The starting design is a nanobody that lies against the thiamine biosynthesis protein ThiS, from Flavobacteriaceae, mainly through its CDR2 and CDR3 loops. All structures here are modeled, so every binding effect is a prediction rather than a measurement.

Target sequence: MINIKVNHTSYQFPAQVTLDQILTQLDISVSGIAVAINEHIITRSQWVSTIPNDGDAVLIIKATQGG

Starting nanobody: EVQLVESGGGLVQPGGSLRLSCAASGRTSSIRLMAWFRQAPGQEREFVAGITWNGFVMLYADSVRGRFTNSRDNSKNTLYLQMNSLRAEDTAVYYCAALVGRNLLRMHRLEVYDYWGQGTLVTVSS

This is the structural model for those sequences.
């Protein structure tokens, strides 16, 4: 198990977890979100190939709904 | 439609160990997450440890990290909390909770849990 912060809370995941697996396992609605790792935006097409390192910070940012 | 029954509480000396069990019954296939909370007299109920039903994601409160271990037995629909190196401040009623909802980012917050057990008392005293 490795430690990955998701929105400032440190969870434990198996090593080699992909970003898409993090979102799926945490049951995150993927509609209208942006995701960053250590302040670098990871595009939706890269989620399945992105493997965070132990200690990385994942930030999930909800796009605002229109007015 | 989910029932949770805790067991395994008791009196133990400081430095000792205890294992709590939480048996889940009913519509257990809908459970996404289970957790332990605890409440000492006069205190708010606080998060102890959480684990997704498939065991893929775990979270521990800082005060118990390295001493307590969550685990599951899928064949028995049972969550275990192995508590080692117990201290007097671990004295509390321990509650099992289950989440069937969405957005697991808040697994440490008690307001997101749908079902609760009745609690089991753990007393750490010499």

Numbering runs sequentially along each chain, not by an antibody scheme, and residues are the binder's unless called the target's. CDR2 covers a target strand, with Met58 pairing backbone to backbone with the target's Gln12 and framework Tyr60 resting on that same residue. In CDR3, Leu104 hydrogen-bonds to the backbone of the target's Leu26, while Arg32 of CDR1 forms a salt bridge with the target's Asp27. Each candidate is built on the best design so far, the baseline, and compared with it.

## Leu105 and His108

In CDR3, Leu105 packs against the target's Val6, Ile28 and Ile60 and makes a backbone hydrogen bond to its Tyr11. His108 grazes the target's Thr9. Would Leu105Lys/His108Gln make the binder better?

Probably not; it looks far worse, and no reliable pose emerges. Placing a charge among greasy side chains is the likely cost, though the two mutations cannot be separated.

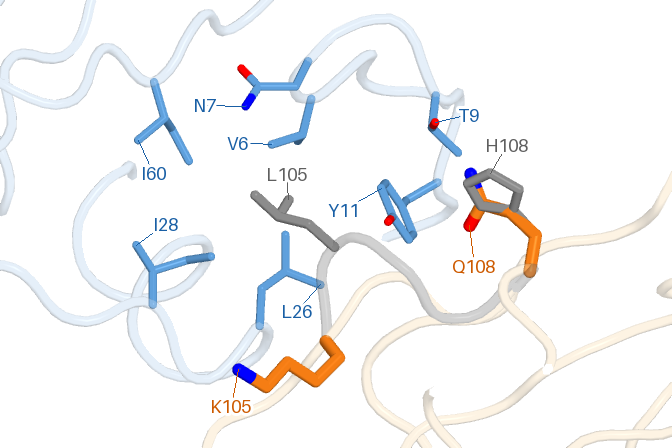
Leu105Lys/His108Gln laid onto the baseline pose near the target's Val6, Thr9, Ile28 and Ile60, with old side chains gray, new ones orange and target residues blue. Each close-up shows one of several predicted models, with close polar atoms joined by dashes; the text counts only contacts that most of the models share.

## Arg32 and Val57

Arg32 pairs with the target's Asp27, and Val57 in CDR2 sits against its Tyr11, Phe13 and Leu26. Does Arg32Lys/Val57Thr help or hurt?

It hurts predicted binding badly, leaving the binder's placement uncertain. Both swaps seem mild, but lysine lacks arginine's forked hydrogen-bonding head, and threonine puts a hydroxyl against a nonpolar surface. Either could be responsible.

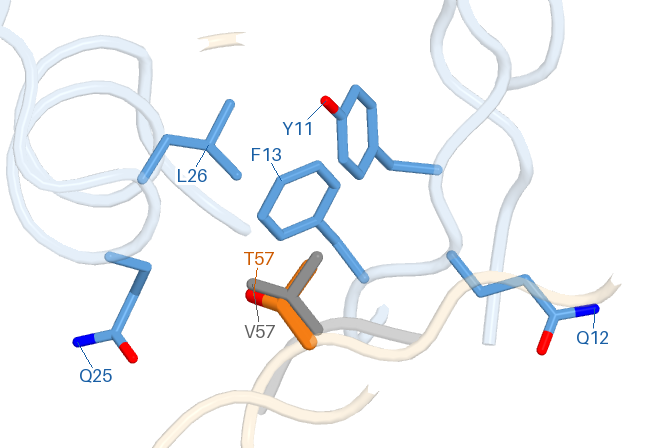
Val57Thr beside the target's Tyr11, Phe13 and Leu26.

## Asn103 and Met107

In CDR3, Asn103 brushes the target's Leu26 and Asp27, while Met107 leans on its Tyr11. Does Asn103Asp/Met107Trp loosen the binder's hold?

No, the predicted hold becomes firmer, and this is the new baseline. Trp107 stays on the target's Tyr11, plausibly offering that ring a broader surface. Asp103 has no stable contact, but neighboring Arg102 gains a salt bridge to the target's Asp27. The gain comes even as Val57 leaves the target's Leu26 and Leu105 leaves its Val6.

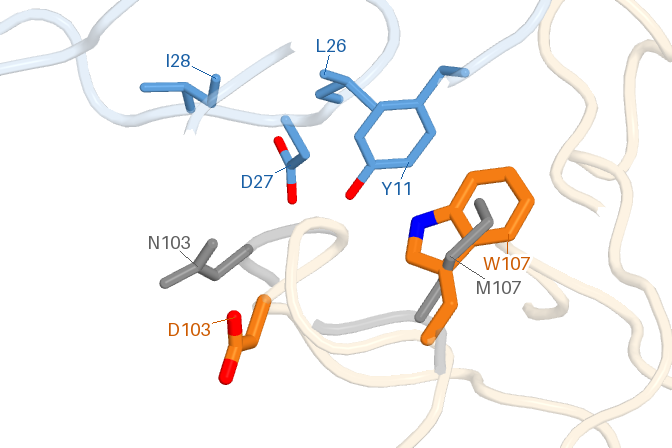
Asn103Asp/Met107Trp with the target's Tyr11, Leu26 and Asp27.

## Phe56 and Leu105

Phe56 in CDR2 covers the target's Phe13, Pro14, Val17 and Gln25, and Leu105 now rests on its Leu26 and Ile28. How would Phe56Gln/Leu105Tyr change engagement with the target?

It weakens the modeled engagement. Gln56 reaches only the target's Pro14 and Gln25. Tyr105 touches the target's Ile28 and makes a backbone hydrogen bond to its Tyr11, but loses its Leu26. Both replacements are more polar, which may suit these largely nonpolar patches poorly.

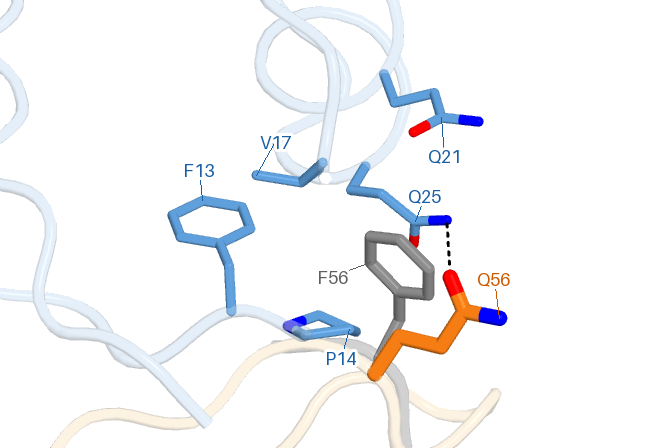
Phe56Gln among the target's Phe13, Pro14, Val17 and Gln25.

## Asn54 and Met58

In CDR2, Asn54 hydrogen-bonds to the target's Gln25. Met58 touches the target's Met1 and pairs with the backbone of its Gln12. Is binding better after Asn54Ser/Met58Lys, or not?

Better, the prediction says, and both mutations enter the baseline. Ser54 keeps the hydrogen bond with a shorter side chain, and Lys58 keeps both of methionine's contacts. Since the partners are unchanged, the contacts do not explain the gain.

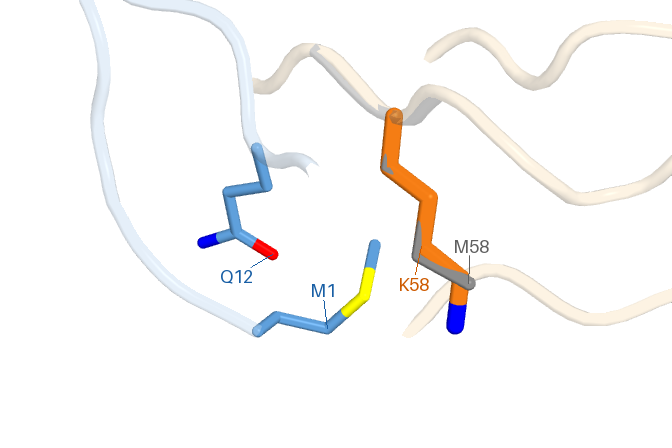
Met58Lys next to the target's Met1 and Gln12.

## Ser54 and Arg102

Ser54 bonds to the target's Gln25, and Arg102 bridges to its Asp27. What does Ser54Ala/Arg102Ala do to binding?

It impairs predicted binding. Ala54 has no lasting contact and Ala102 only skims the target's Asp27, although Leu105 picks up the target's Leu26. Removing a hydroxyl and a positive charge erases two polar links at once, which probably accounts for the decline.

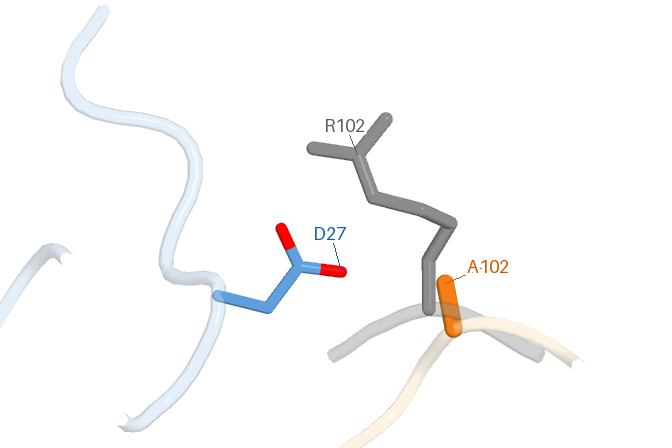
Arg102Ala facing the target's Asp27.

## Thr52 and Lys58

Thr52 in CDR2 just reaches the target's Gln25, while Lys58 meets its Met1 and Gln12. Would Thr52Val/Lys58Met improve the binder?

Probably not; it looks worse. Val52 and Met58 make the same contacts as the residues they replace, so the cause is unclear. Going back to methionine may undo part of the earlier gain, or the threonine hydroxyl may help shape the loop.

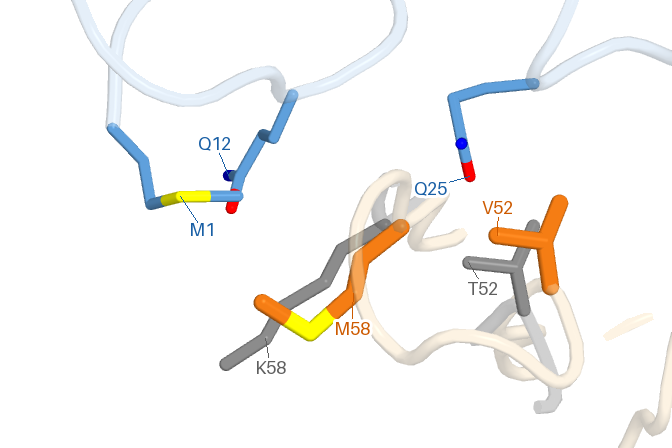
Thr52Val/Lys58Met with the target's Met1, Gln12 and Gln25.

## Methionine at 56, phenylalanine at 105

In this baseline, Phe56 spans the target's Phe13, Pro14, Val17, Gln21 and Gln25. Leu105 packs on the target's Ile28, with a backbone hydrogen bond to its Tyr11. Does Phe56Met/Leu105Phe help or hurt?

It hurts the predicted binding a great deal. Met56 retains only the target's Pro14 and Gln25, and Phe105 merely grazes its Tyr11 and Leu26. Both residues remain hydrophobic, so shape may be the issue: a rigid ring may not fit where leucine does.

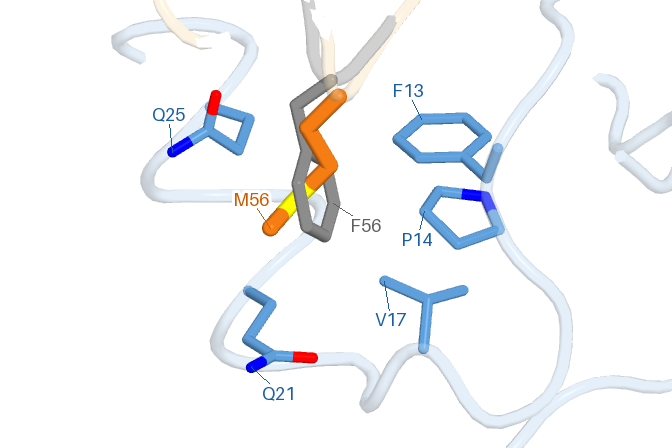
Phe56Met near the target's Phe13, Pro14, Val17, Gln21 and Gln25.

## Tyrosine at 56, valine at 105

Phe56 again starts on the patch around the target's Pro14, and Leu105 on its Ile28 and Tyr11. Does Phe56Tyr/Leu105Val reduce how well the binder holds on?

Yes, the predicted hold is greatly reduced. Tyr56 preserves most of the ring's packing and even hydrogen-bonds to the target's Gln21. However, Val105 keeps only the target's Ile28, and Ser54 loses its bond to the target's Gln25. The new hydrogen bond apparently cannot offset the losses.

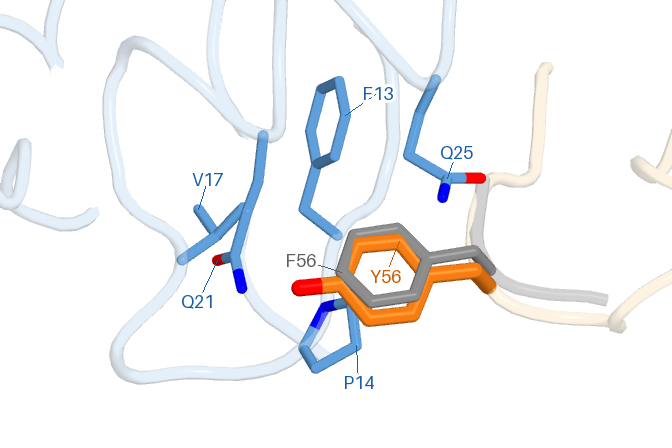
Phe56Tyr with the target's Phe13, Pro14, Val17, Gln21 and Gln25.

## Ser54, Phe56 and Val57

These CDR2 residues all meet the target's Gln25. Phe56 also covers the patch around the target's Pro14, and Val57 touches its Tyr11 and Phe13. How would Ser54Thr/Phe56Tyr/Val57Thr change engagement?

It sharply weakens predicted engagement, and no dependable pose remains. Val57Thr has now accompanied that result twice, suggesting that the target's aromatic rings favor a nonpolar partner, though it is never tested alone.

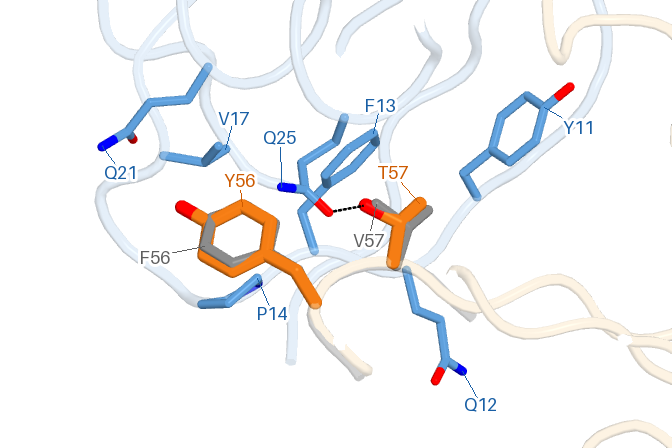
Phe56Tyr/Val57Thr alongside the target's Tyr11, Phe13, Pro14 and Gln25.

## His108 and Val112

Neither of these CDR3 residues holds a steady contact with the target. Is binding better after His108Glu/Val112Ile, or not?

Not better; the prediction is about the same, and the baseline stays. The new side chains also stay clear of the target. Arg102 loses its salt bridge to the target's Asp27, which suggests that this link alone is not decisive.

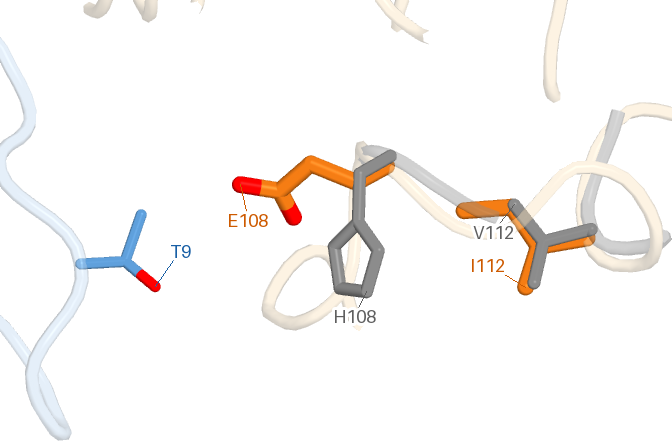
His108Glu/Val112Ile shown with the target's Thr9.

## Phe56, Lys58 and Leu99

Phe56 lies across the target's Phe13, Pro14, Val17, Gln21 and Gln25, and Lys58 meets its Met1 and Gln12. Leu99 in CDR3 has no regular partner on the target. What does Phe56Leu/Lys58Leu/Leu99Arg do to binding?

It enhances predicted binding, and all three mutations are carried forward. Leu56 touches only the target's Pro14 and Gln25, Leu58 keeps just the backbone pairing, and Arg99 makes no steady contact. Elsewhere, Asp103 gains a backbone hydrogen bond with the target's Asp27 and a salt bridge to its Lys62.

The benefit may therefore be indirect, through a reseated CDR3. Gln56 and Met56 had the same partners as Leu56, so lost ring contacts alone are unlikely to explain how those candidates fared.

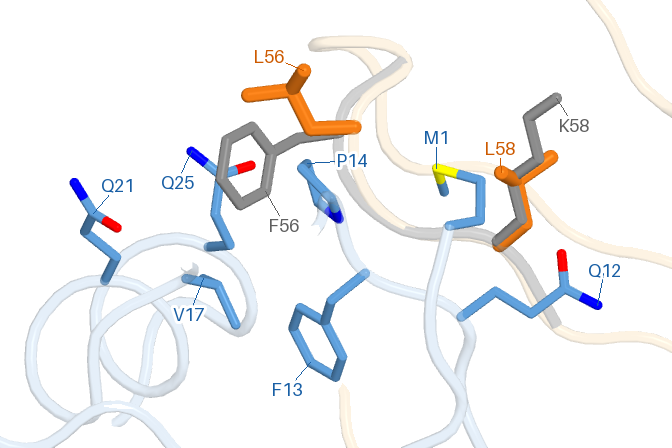
Phe56Leu/Lys58Leu by the target's Met1, Gln12, Pro14 and Gln25.

## Leu59, Arg102 and Leu105

Leu59 in CDR2 rests on the target's Thr9 and Tyr11. Arg102 packs against and bridges to the target's Asp27, and Leu105 touches its Ile28. Would Leu59Arg/Arg102Ala/Leu105Met make a better binder?

Probably not; it looks worse. Arg59 keeps leucine's partners, and Met105 spreads over the target's Val6, Asn7, Leu26 and Ile28, adding a backbone hydrogen bond to its Tyr11. But Ala102 hardly reaches the target's Asp27, and Asp103, despite gaining a backbone-mediated bond there, loses the target's Lys62. Two lost salt bridges may outweigh the wider packing.

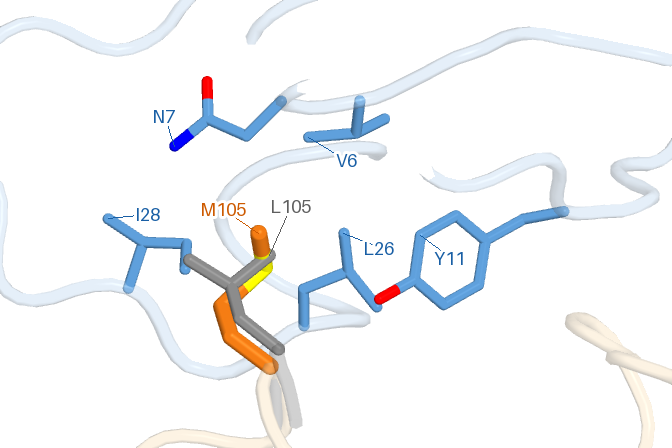
Leu105Met amid the target's Val6, Asn7, Tyr11, Leu26 and Ile28.

## Arg106 and Leu110

These two CDR3 residues have no consistent contact with the target. Does Arg106Gly/Leu110Met help or hurt?

Neither, as far as the prediction can tell, so the baseline stands. Gly106 brushes the target's Tyr11 and Met110 stays out of contact. The original side chains probably contribute little to the interface.

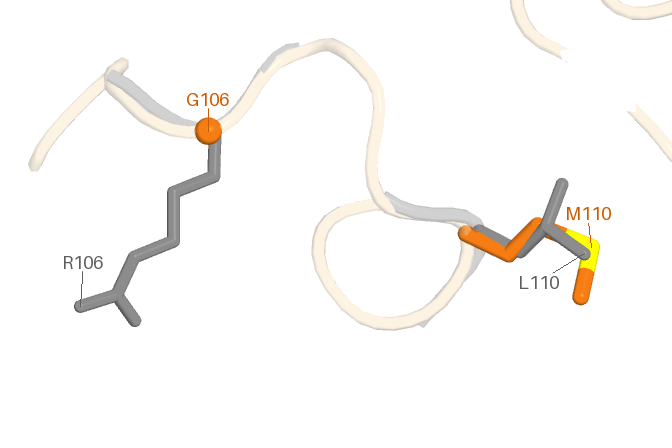
Arg106Gly/Leu110Met, with no target residue near enough to draw.

## Arg32, Thr52 and Leu56

Arg32 bridges to the target's Asp27. Thr52 grazes the target's Gln25, and Leu56 packs on its Pro14 and Gln25. Does Arg32Ser/Thr52Asp/Leu56Arg weaken the hold?

Yes, the predicted hold falls steeply, with no trustworthy pose. Serine cannot form the salt bridge, and two new charges arrive beside uncharged target residues. Any of these could contribute.

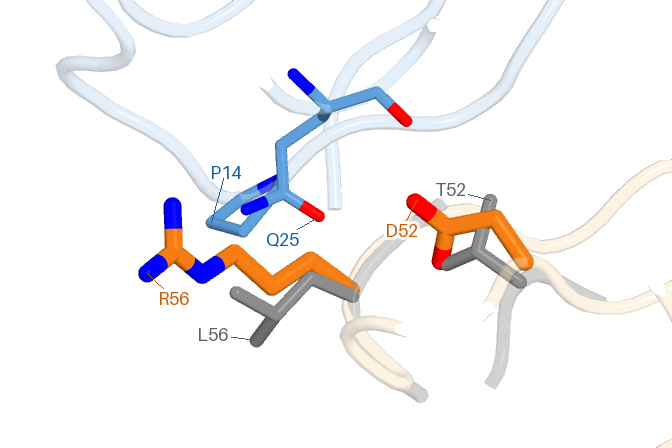
Thr52Asp/Leu56Arg laid onto the baseline pose beside the target's Pro14 and Gln25.

## Arg102 and Leu105

Arg102 pairs with the target's Asp27, while Leu105 sits on its Ile28. How would Arg102Asp/Leu105Arg change engagement?

It severely weakens modeled engagement, and the binder finds no convincing position. Aspartate would face another negative charge, and arginine would bring a charge into the greasy patch, much as Lys105 would have.

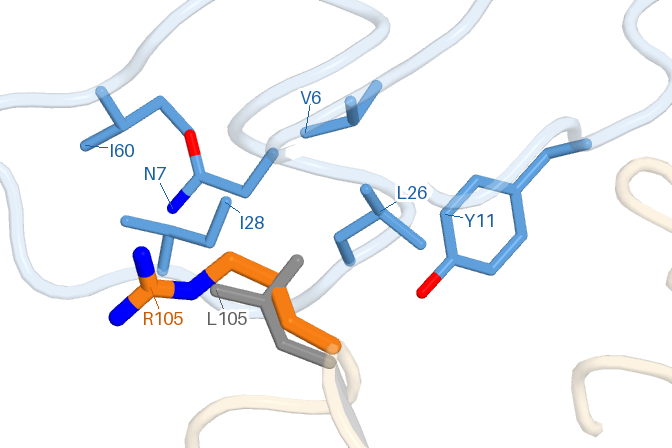
Leu105Arg near the target's Val6, Leu26, Ile28 and Ile60.

## Leu56 and Asp103

Leu56 touches the target's Pro14 and Gln25. Asp103 bonds to the backbone of the target's Asp27 and bridges to its Lys62. Is binding better after Leu56Arg/Asp103Met, or not?

No, it is predicted to be far worse. Arg56 keeps leucine's partners. Met103 packs on the target's Leu26 and Asp27, with a backbone hydrogen bond to the latter, but cannot form the salt bridge. That loss is a plausible cause, as is a charge against the target's proline.

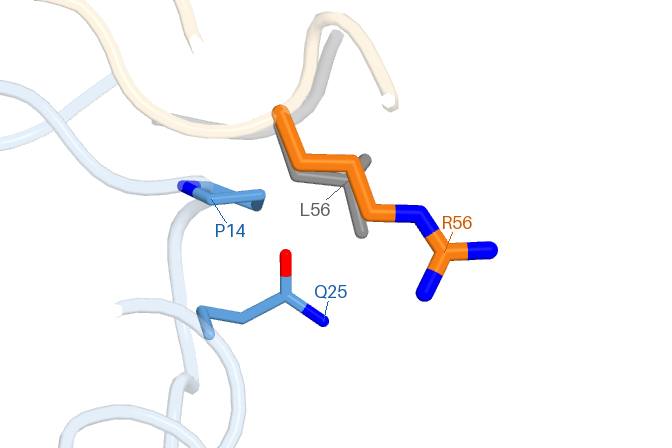
Leu56Arg against the target's Pro14 and Gln25.

## What this target wants

The best design carries Asn54Ser/Phe56Leu/Met58Leu/Leu99Arg/Asn103Asp/Met107Trp. It is predicted to bind far better than the start, with a confidently modeled interface.

Its sequence: EVQLVESGGGLVQPGGSLRLSCAASGRTSSIRLMAWFRQAPGQEREFVAGITWSGLVLLYADSVRGRFTNSRDNSKNTLYLQMNSLRAEDTAVYYCAARVGRDLLRWHRLEVYDYWGQGTLVTVSS

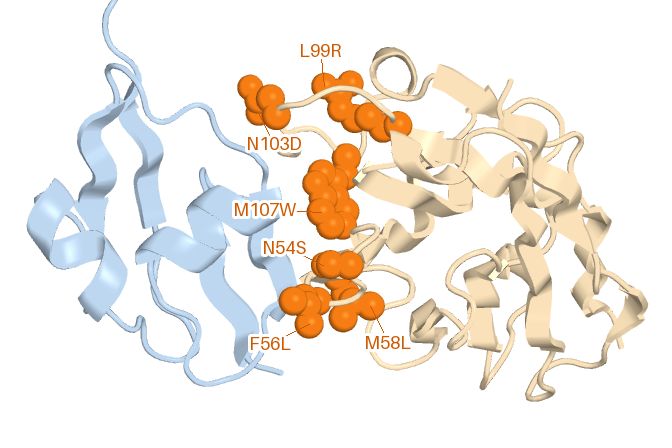
The whole final complex, with the target pale blue, the binder pale orange and side chains that differ from the start as orange spheres.

Because the mutations come in groups, preferences at single positions are inferences. The predictions favor complementary charges: Arg32 and Arg102 toward the target's Asp27, and Asp103 toward its Lys62. They also favor a small hydrogen-bonding residue, Ser54, at the target's Gln25, and intact backbone pairing from position 58 to its Gln12 and from Leu104 to its Leu26.

For packing, they favor Val57, Leu59 and Trp107 around the target's Tyr11, Leu56 on its Pro14, Tyr60 on its Gln12, and Leu105 on its Ile28. Every candidate that replaces Leu105 fares worse, even with another hydrophobic residue. Positions 106, 108, 110 and 112 appear tolerant, but offer no gain here.

The predictions argue against charges at 56 or 105, a polar residue at 57, and giving up the charged side chains at 32, 102 or 103. Extra contacts at one position do not guarantee a better design, so a mutation is best judged by what happens across the whole interface.